Target, a bacterial nucleotidyltransferase domain-containing protein: MIPTEDIQAICEWAQRYDLYSVYLFGSSLEELDDSNDIDIGVEGIPRSTFFELTGKLDWVLSKPVDVVDLDSNNPFAMVVRKYGRQIYGRVRGIS

Starting antibody Fv: VH: QVQLVESGGGLIQPGGSLRLSCAASGFTFSSYPMSWVRQAPGKGLEWVSVILISGNTNYADSVKGRFTISRDNSKNTLYLQMNSLRAEDTAVYYCARFEVDYGALAYWGQGTLVTVSS VL: QSALTQPPSASGSPGQSVTISCTGTSSDVRNLDSVSWYQQHPGKAPKLMIYEDSNRASGVPDRFSGSKSGNTASLTVSGLQAEDEADYYCSSAMDRKRTIVFGGGTKLTVL

The predicted pose of the binder on its target:
């Protein structure tokens, strides 16, 4: 389970970058998460700022982050939207 | 106004230990990663260590296992515990605040001198 | 060798421009994704001049400019003044590794 502090930080930075949504996926959804990375998918990020966000989160979060651009043609994006947990965005972003 | 003031430097023999302090003021200390950077006399800058907001730490290979970075957010103070000191650790040690938005060390103290010599 | 290579010295006359290079020794492009430049006068702490390749820090004159192309970052100081005589360091934050690297430094002399 990803720490609550990490989820809060992701949402704060998502608001700062005006992202449409953020999903948590992969081992970051597991109750016991001992992976080396935090896995998130993002919607609504300009391509030019994608790596900037990733780099900034690496200095803020408890583990380095792997970010998937869900607006890309990456077929994995559909899997993340379907099976991931939305942690930020209009539908679920209030809490 | 951001202010960082290092202290605890001095003359020590090889194999000895010292603890450096950096008193911070003018900002929310707990909200920033903090770093130590050193500079041997007449030489360039060498990154030493960082402590993240999460409390996670990392070190340069040259000091790993001998130095420990820590922070006390209630006292607005950053620390560097230096053990098993060697002559090559002789340097001015700077405390610096890492600015995540910049990816850089935006604020620096004036440094404290550590001399390791017989 | 340092992961970031700078010339050990540079010089120019008042009013001229000088460029200081900073080259990554890398198969790893991320060494140069976010380059910063620091100025250090003798006996003083370093001062951040440029961050994220080309952004001037607060209070830094516009005669200081940064750029990056491929594996090489550059600091250009135009309209050289006597107070620009200092040591200059490039630096990169290695975001994934949570480490910071510095170049070896360049001593800028104003003739």

The site comprised a target helix carrying Lys56, Asp58 and Trp59, the following stretch from Leu61 to Asp66, and Trp13 and Arg16 on another helix. In the starting design, CDR-H2, CDR-H3 and CDR-L3 all met at Trp59. Binder residues are always marked VH or VL here, and unmarked residues are the target's. Numbering is sequential along each chain. All structures and effects below were computed with a structural model and, though plausible, have not been verified by experiment.

## Step 1: VH 103

VH G103R replaced a CDR-H3 glycine that had no lasting contact with the target. The variant was predicted to bind more tightly and became the current lead. The arginine lay against Gly55 and Lys56, so its long side chain probably covered helix surface that glycine could not reach.

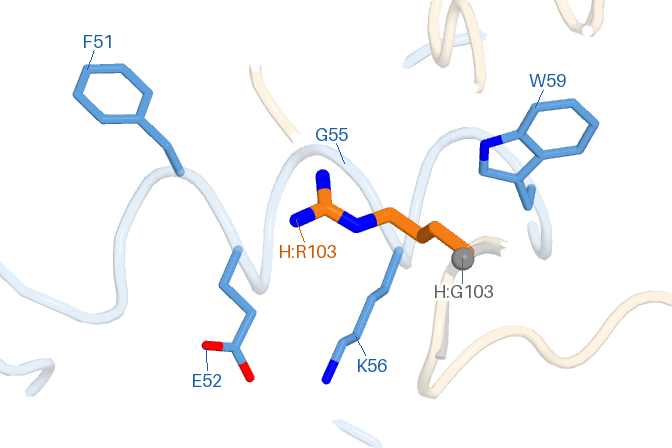
VH G103R near Gly55, Lys56 and Trp59, with the old residue gray, the new one orange and target residues blue. These views use one predicted model apiece and draw its polar contacts as dashes; some don't hold up in repeat predictions, and the text doesn't count them.

## Step 2: VH 98, 100, 101 and VL 95

VH F98V/V100A/D101H was combined with VL D95Y. VH Phe98 had touched Trp59, VH Val100 had met Trp13, Lys56 and Val60, and VH Asp101 had formed a salt bridge with Arg16. VL Asp95 had hydrogen-bonded to Trp59.

The result was a poorer predicted binder. VH Ala100 only grazed Val60, VH His101 contacted Trp13 and Lys56 without the salt bridge, and VL Tyr95 turned to Phe51 and Thr54. CDR-L3 also lost hydrogen bonds to the target backbone. Thinner packing and lost polar contacts may both have contributed.

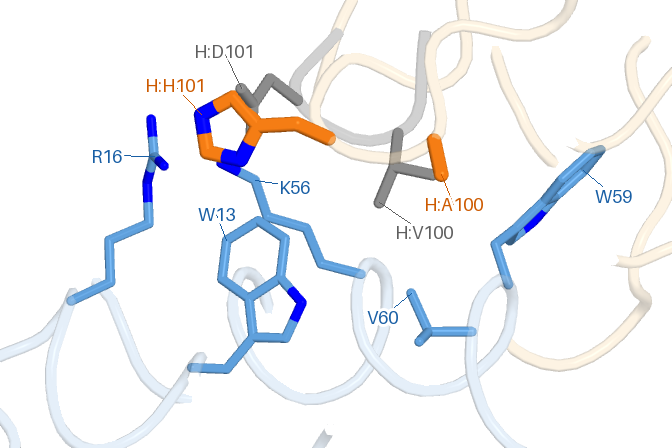
VH V100A/D101H with Trp13, Arg16, Lys56, Trp59 and Val60.

## Step 3: VH 50 and VL 96

VH V50Y enlarged a residue touching Trp59. VL R96K replaced an arginine that paired with Asp37 and Asp66, rested on Pro64 and bonded to the Val65 backbone. Predicted binding was far weaker. The antibody shifted, VL Lys96 ended up on Phe51, and VH Val100 left Trp13 and Lys56. VH Tyr50 still met Trp59, and its bulk may have forced the move.

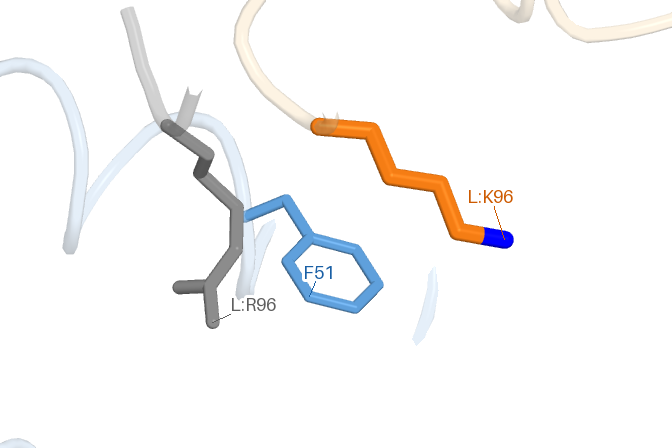
VL R96K beside Phe51, with the old binder superimposed on the new pose.

## Step 4: VH 98 and VL 98

VH F98Y added a hydroxyl to a ring touching Trp59. VL R98T removed an arginine that hydrogen-bonded to the backbone of Asp58, Leu61, Ser62 and Lys63. The pair was predicted to be very harmful, and no reliable binding pose emerged. Threonine is probably too short to replace that network, although the hydroxyl could also have been responsible.

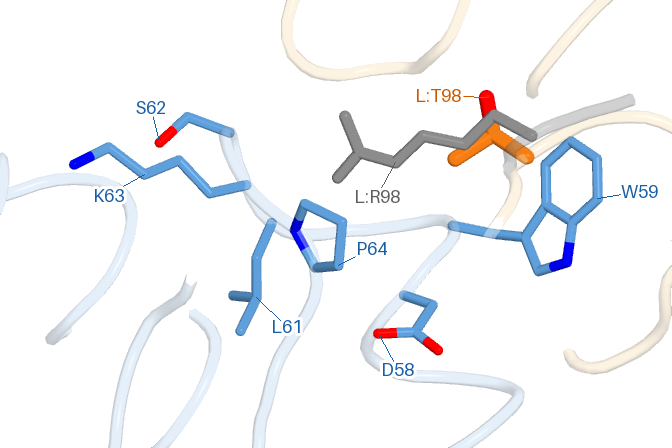
VL R98T laid onto the earlier pose, near Asp58, Trp59 and Leu61 to Pro64.

## Step 5: VL 100

VL I100R changed a CDR-L3 isoleucine that only brushed Trp59. This mutation alone gave a far poorer predicted binder. The arginine pressed against Trp59, the pose moved, and VL Asp95 lost its contacts with Gly55 and Trp59. A long, charged side chain apparently did not fit here without displacing its neighbors.

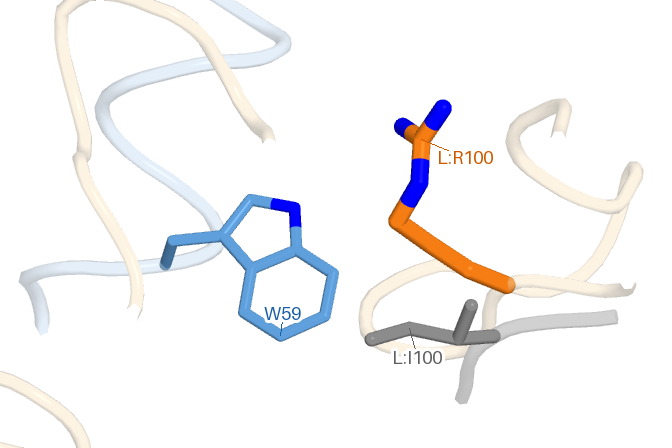
VL I100R next to Trp59.

## Step 6: VH 52, 56, 101 and VL 52

VH L52I/N56T/D101Q came with VL E52Y. VH Leu52 had rested on Trp59 and VH Asn56 had bonded to the Ser62 backbone, while VH Asp101 and VL Glu52 had formed salt bridges with Arg16 and Lys56, respectively.

The variant was predicted to bind much more weakly. VH Ile52 stayed on Trp59 and VL Tyr52 leaned on Lys56, but VH Thr56 and VH Gln101 made only glancing contacts. Losing both salt bridges and the hydrogen bond was a likely cause.

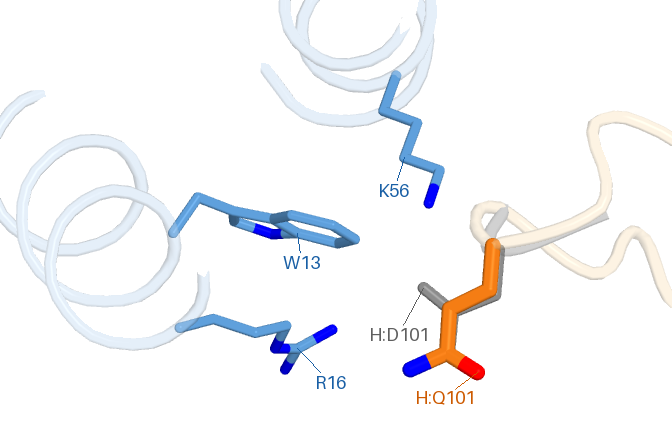
VH D101Q with Trp13, Arg16 and Lys56.

## Step 7: VH 100 and VL 95, 96, 98

VH V100I altered the contact with Trp13, Lys56 and Val60. VL D95Y/R96M/R98K replaced the aspartate on Trp59 and both arginines that gripped the target backbone. Together they were predicted to be harmful.

In a shifted pose, VH Ile100 kept only Val60, VL Tyr95 bonded to Lys56 and Trp59, and VL Met96 moved to Phe51. VL Lys98 paired with Asp58 but made no backbone bonds, suggesting that charge alone could not replace arginine's multiple hydrogen-bond donors.

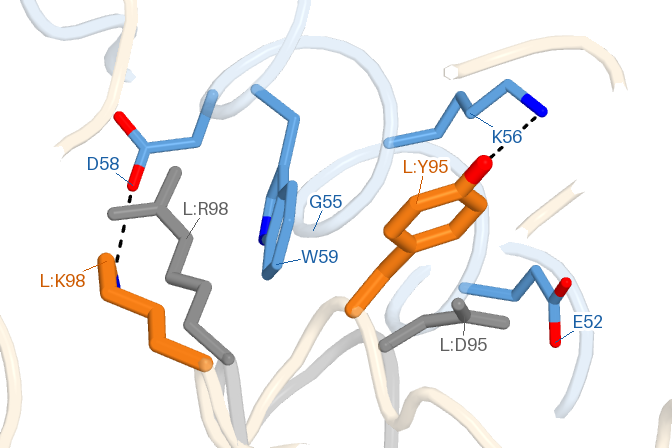
VL D95Y/R98K near Gly55, Lys56, Asp58 and Trp59, with the old binder superimposed on the new pose.

## Step 8: VH 52 and VL 95

VH L52V shortened a residue on Trp59, and VL D95E lengthened the acid lying against Gly55, Asp58 and Trp59. This design was a poorer predicted binder than the current lead. VH Val52 still reached Trp59, but VH Asn56 lost its bond to Ser62. VL Glu95 sat close to Asp58, where the negative charges probably repelled each other.

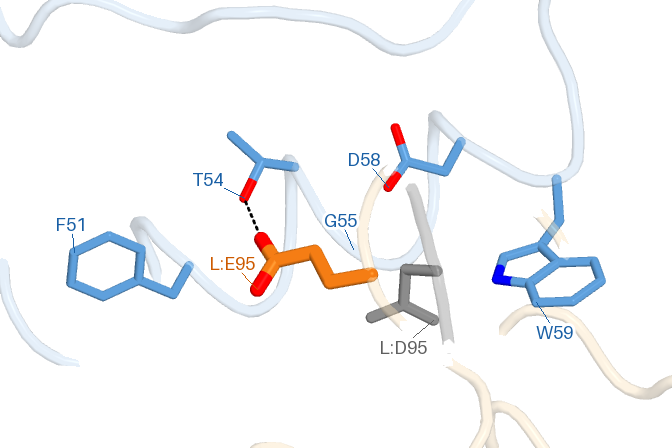
VL D95E with Phe51, Thr54, Gly55, Asp58 and Trp59.

## Step 9: VL 95 and 100

VL D95G/I100V removed that same aspartate, including its hydrogen bond to Trp59, and trimmed the isoleucine at the edge of Trp59. The pair was predicted to be helpful and was carried forward. Both new residues touched the target only lightly, and VL Arg98 lost its bond to Ser62, so the contacts did not explain the gain. Removing an acid near Asp58 may have helped.

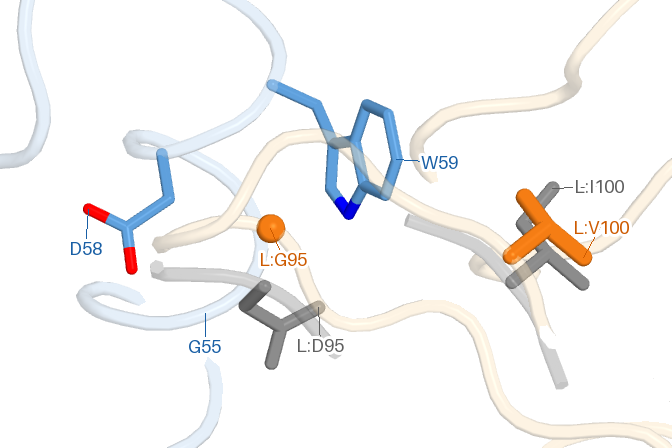
VL D95G/I100V beside Gly55, Asp58 and Trp59.

## Step 10: VH 100 and VL 94

VH V100F replaced the valine now nestled among Trp13, Lys56, Trp59 and Val60, while VL M94L changed a marginal contact with Trp59. The variant was predicted to bind more weakly. VL Leu94 remained marginal, and VH Phe100 kept the hydrophobic partners but lost Lys56. The ring may have fitted this patch less well than valine.

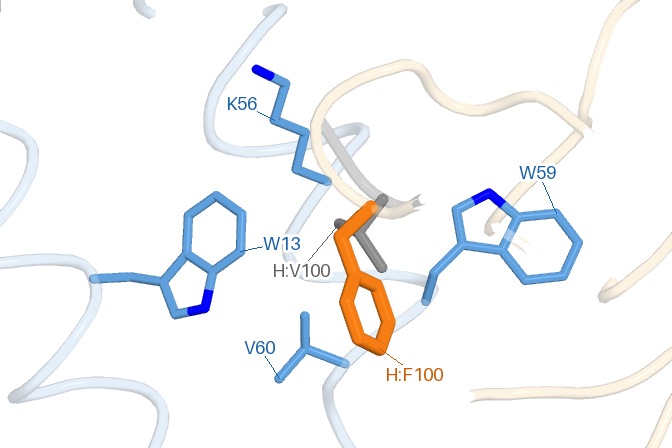
VH V100F among Trp13, Lys56, Trp59 and Val60.

## Step 11: VH 52

VH L52F exchanged the leucine on Trp59 for an aromatic residue. The mutation was predicted to be very harmful. Phenylalanine also lay against Trp59, and the contacts offered no explanation for the drop.

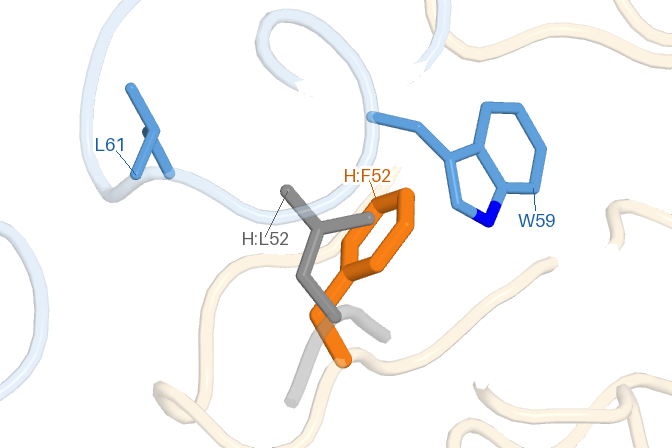
VH L52F beside Trp59 and Leu61.

## Step 12: VH 52 and VL 93, 94, 95

VH L52F was joined by VL A93T/M94L/G95F. VH Leu52 and VL Ala93 had sat against Trp59, which VL Met94 and VL Gly95 only skimmed. A far poorer predicted binder resulted, and it could not be placed on the target with confidence. Extra bulk at VL 93 and VL 95 may have crowded the helix, though no mutation could be singled out.

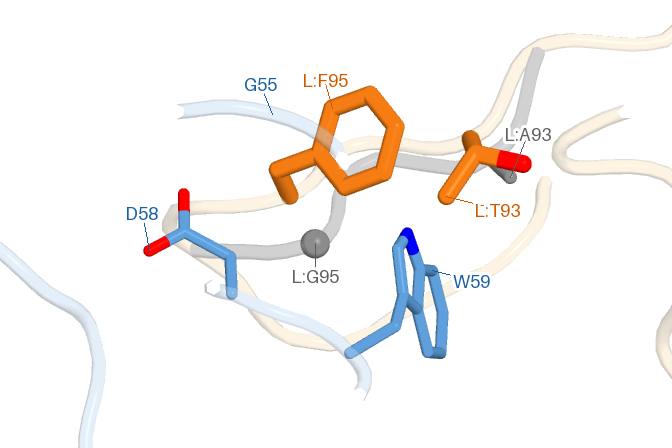
VL A93T/G95F laid onto the earlier pose, with Gly55, Asp58 and Trp59.

## Step 13: VH 56, 103 and VL 96, 98

VH N56S/R103Y changed the asparagine bonded to Ser62 and the arginine lying on Lys56 and Trp59. VL R96N/R98Y replaced the arginines that reached Asp37, Asp66 and the target backbone. The variant was predicted to bind far more weakly, with no dependable pose. Giving up so many polar contacts at once probably left too little to orient the antibody.

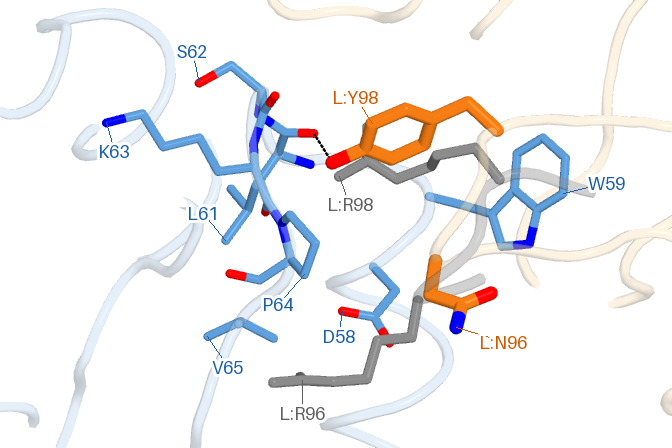
VL R96N/R98Y with Asp58, Trp59 and Leu61 to Val65.

## Step 14: VH 54 and VL 96

VH S54N replaced a serine touching Ser62, and VL R96K again changed the partner of Asp37, Pro64, Val65 and Asp66. The pair was predicted to be harmless but brought no clear gain, so the current lead stayed.

VH Asn54 bonded to the Leu61 backbone. VL Lys96 kept Val65 and Asp66 and paired with Asp58 in place of Asp37, apparently an even trade. This pointed to VH V50Y as the likelier problem in step 3, although the backgrounds differed.

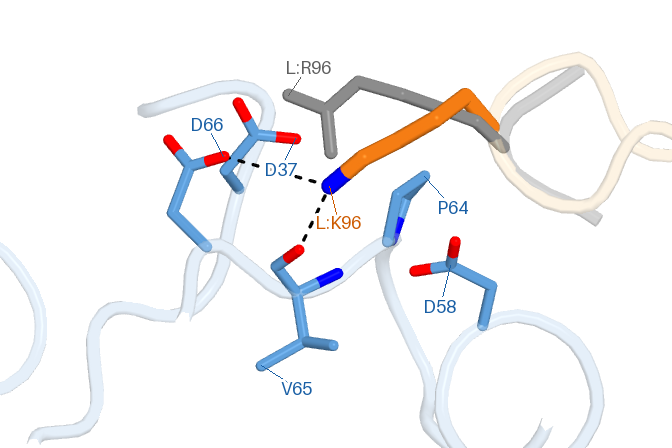
VL R96K with Asp37, Asp58, Pro64, Val65 and Asp66.

## Step 15: VH 98 and VL 52, 96, 98

VH F98P removed a ring from Trp59. VL E52D/R96H/R98N shortened the acid paired with Lys56 and replaced both arginines bonded to the target backbone. This set was predicted to be very harmful, and its pose was uncertain. Proline may have distorted CDR-H3, and VL Asn98 probably lacked the reach of arginine.

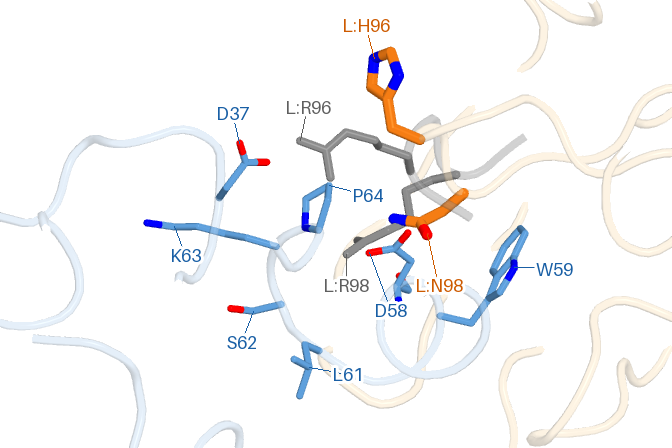
VL R96H/R98N laid onto the earlier pose, near Asp37, Asp58, Trp59 and Leu61 to Pro64.

## Step 16: VH 52, 99 and VL 96, 99

VH L52F/E99D was combined with VL R96Q/T99Q. VH Leu52 had rested on Trp59, VH Glu99 had no stable contact, VL Arg96 had paired with Asp37 and Asp66, and VL Thr99 had grazed Trp59. The combination was predicted to bind more tightly and became the current lead.

VL Gln96 gave up the salt bridges, kept the Val65 backbone bond and hydrogen-bonded to Asp58. The other three positions contacted the target much as before. Elsewhere, VL Arg98 regained Ser62, VL Val100 settled on Trp59 and VH Arg103 reached Gly55. Since VH L52F alone had been very harmful in the predictions, its companions presumably accommodated or offset it.

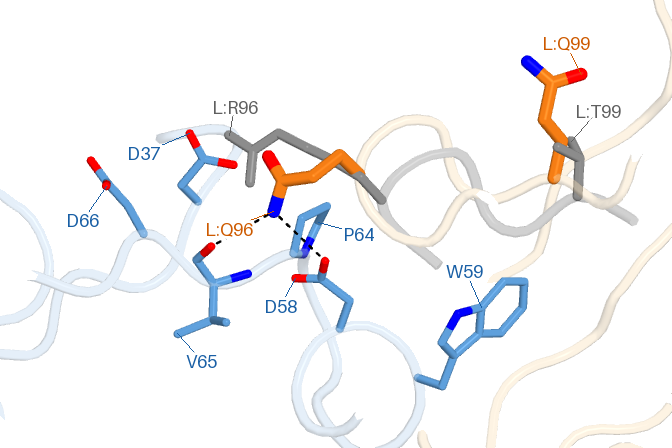
VL R96Q/T99Q with Asp37, Asp58, Trp59 and Pro64 to Asp66.

## Step 17: VL 94

VL M94G removed a side chain that scarcely reached Trp59. The variant was a poorer predicted binder. The glycine made no lasting contact, and despite new contacts from VH Val50, VL Ala93 and VL Arg98, VL Gln96 lost Asp58 and Val65. The methionine may have helped shape CDR-L3, which flexible glycine would do less well.

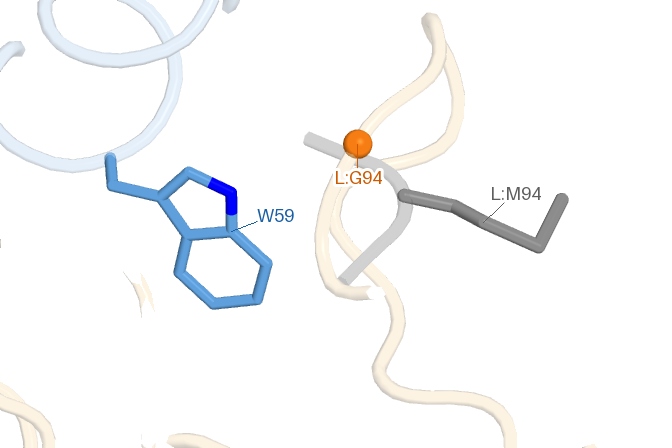
VL M94G near Trp59.

## What the predictions favored

The best design came from step 16 and carried VH L52F/E99D/G103R and VL D95G/R96Q/T99Q/I100V. It was predicted to bind far more tightly than the starting design, with a confidently modelled interface.

Final design: VH: QVQLVESGGGLIQPGGSLRLSCAASGFTFSSYPMSWVRQAPGKGLEWVSVIFISGNTNYADSVKGRFTISRDNSKNTLYLQMNSLRAEDTAVYYCARFDVDYRALAYWGQGTLVTVSS VL: QSALTQPPSASGSPGQSVTISCTGTSSDVRNLDSVSWYQQHPGKAPKLMIYEDSNRASGVPDRFSGSKSGNTASLTVSGLQAEDEADYYCSSAMGQKRQVVFGGGTKLTVL

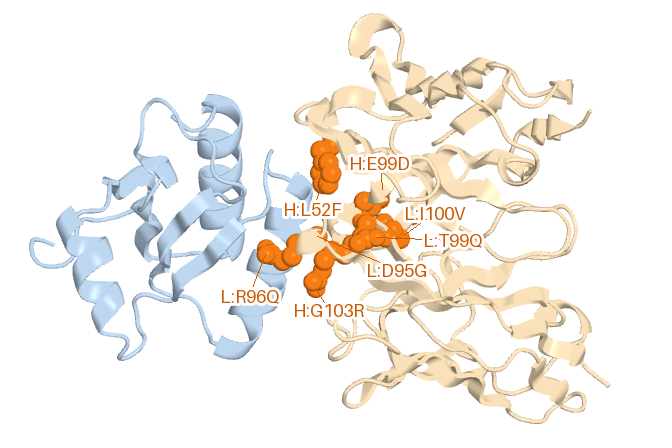
The final complex, with the target pale blue, the binder pale orange and side chains that differ from the start as orange spheres.

The predictions favored a close-fitting enclosure around Trp59, built from VH Phe52, VH Phe98, VH Val100, VH Arg103, VL Ala93 and VL Val100. Arginine at VH 103 was the only gain isolated by a single mutation. Compact residues did best at VH 50, VH 100, VL 93, VL 95 and VL 100, while phenylalanine at VH 52 was favored only alongside the other step 16 mutations.

Around that core, the favored designs kept VL Arg98 and VH Asn56 bonded to the backbone of the target loop, and acids at VH 101 and VL 52 facing Arg16 and Lys56. These four were changed only in combinations, so their individual importance remained an inference. VL 96 could be arginine, lysine or glutamine, all long polar residues that bonded to the Val65 backbone.

The predictions argued against arginine at VL 100 and glycine at VL 94. Less directly, they disfavored an acid or aromatic ring at VL 95, added bulk at VH 50 or VH 100, and any of the tested replacements for VL Arg98.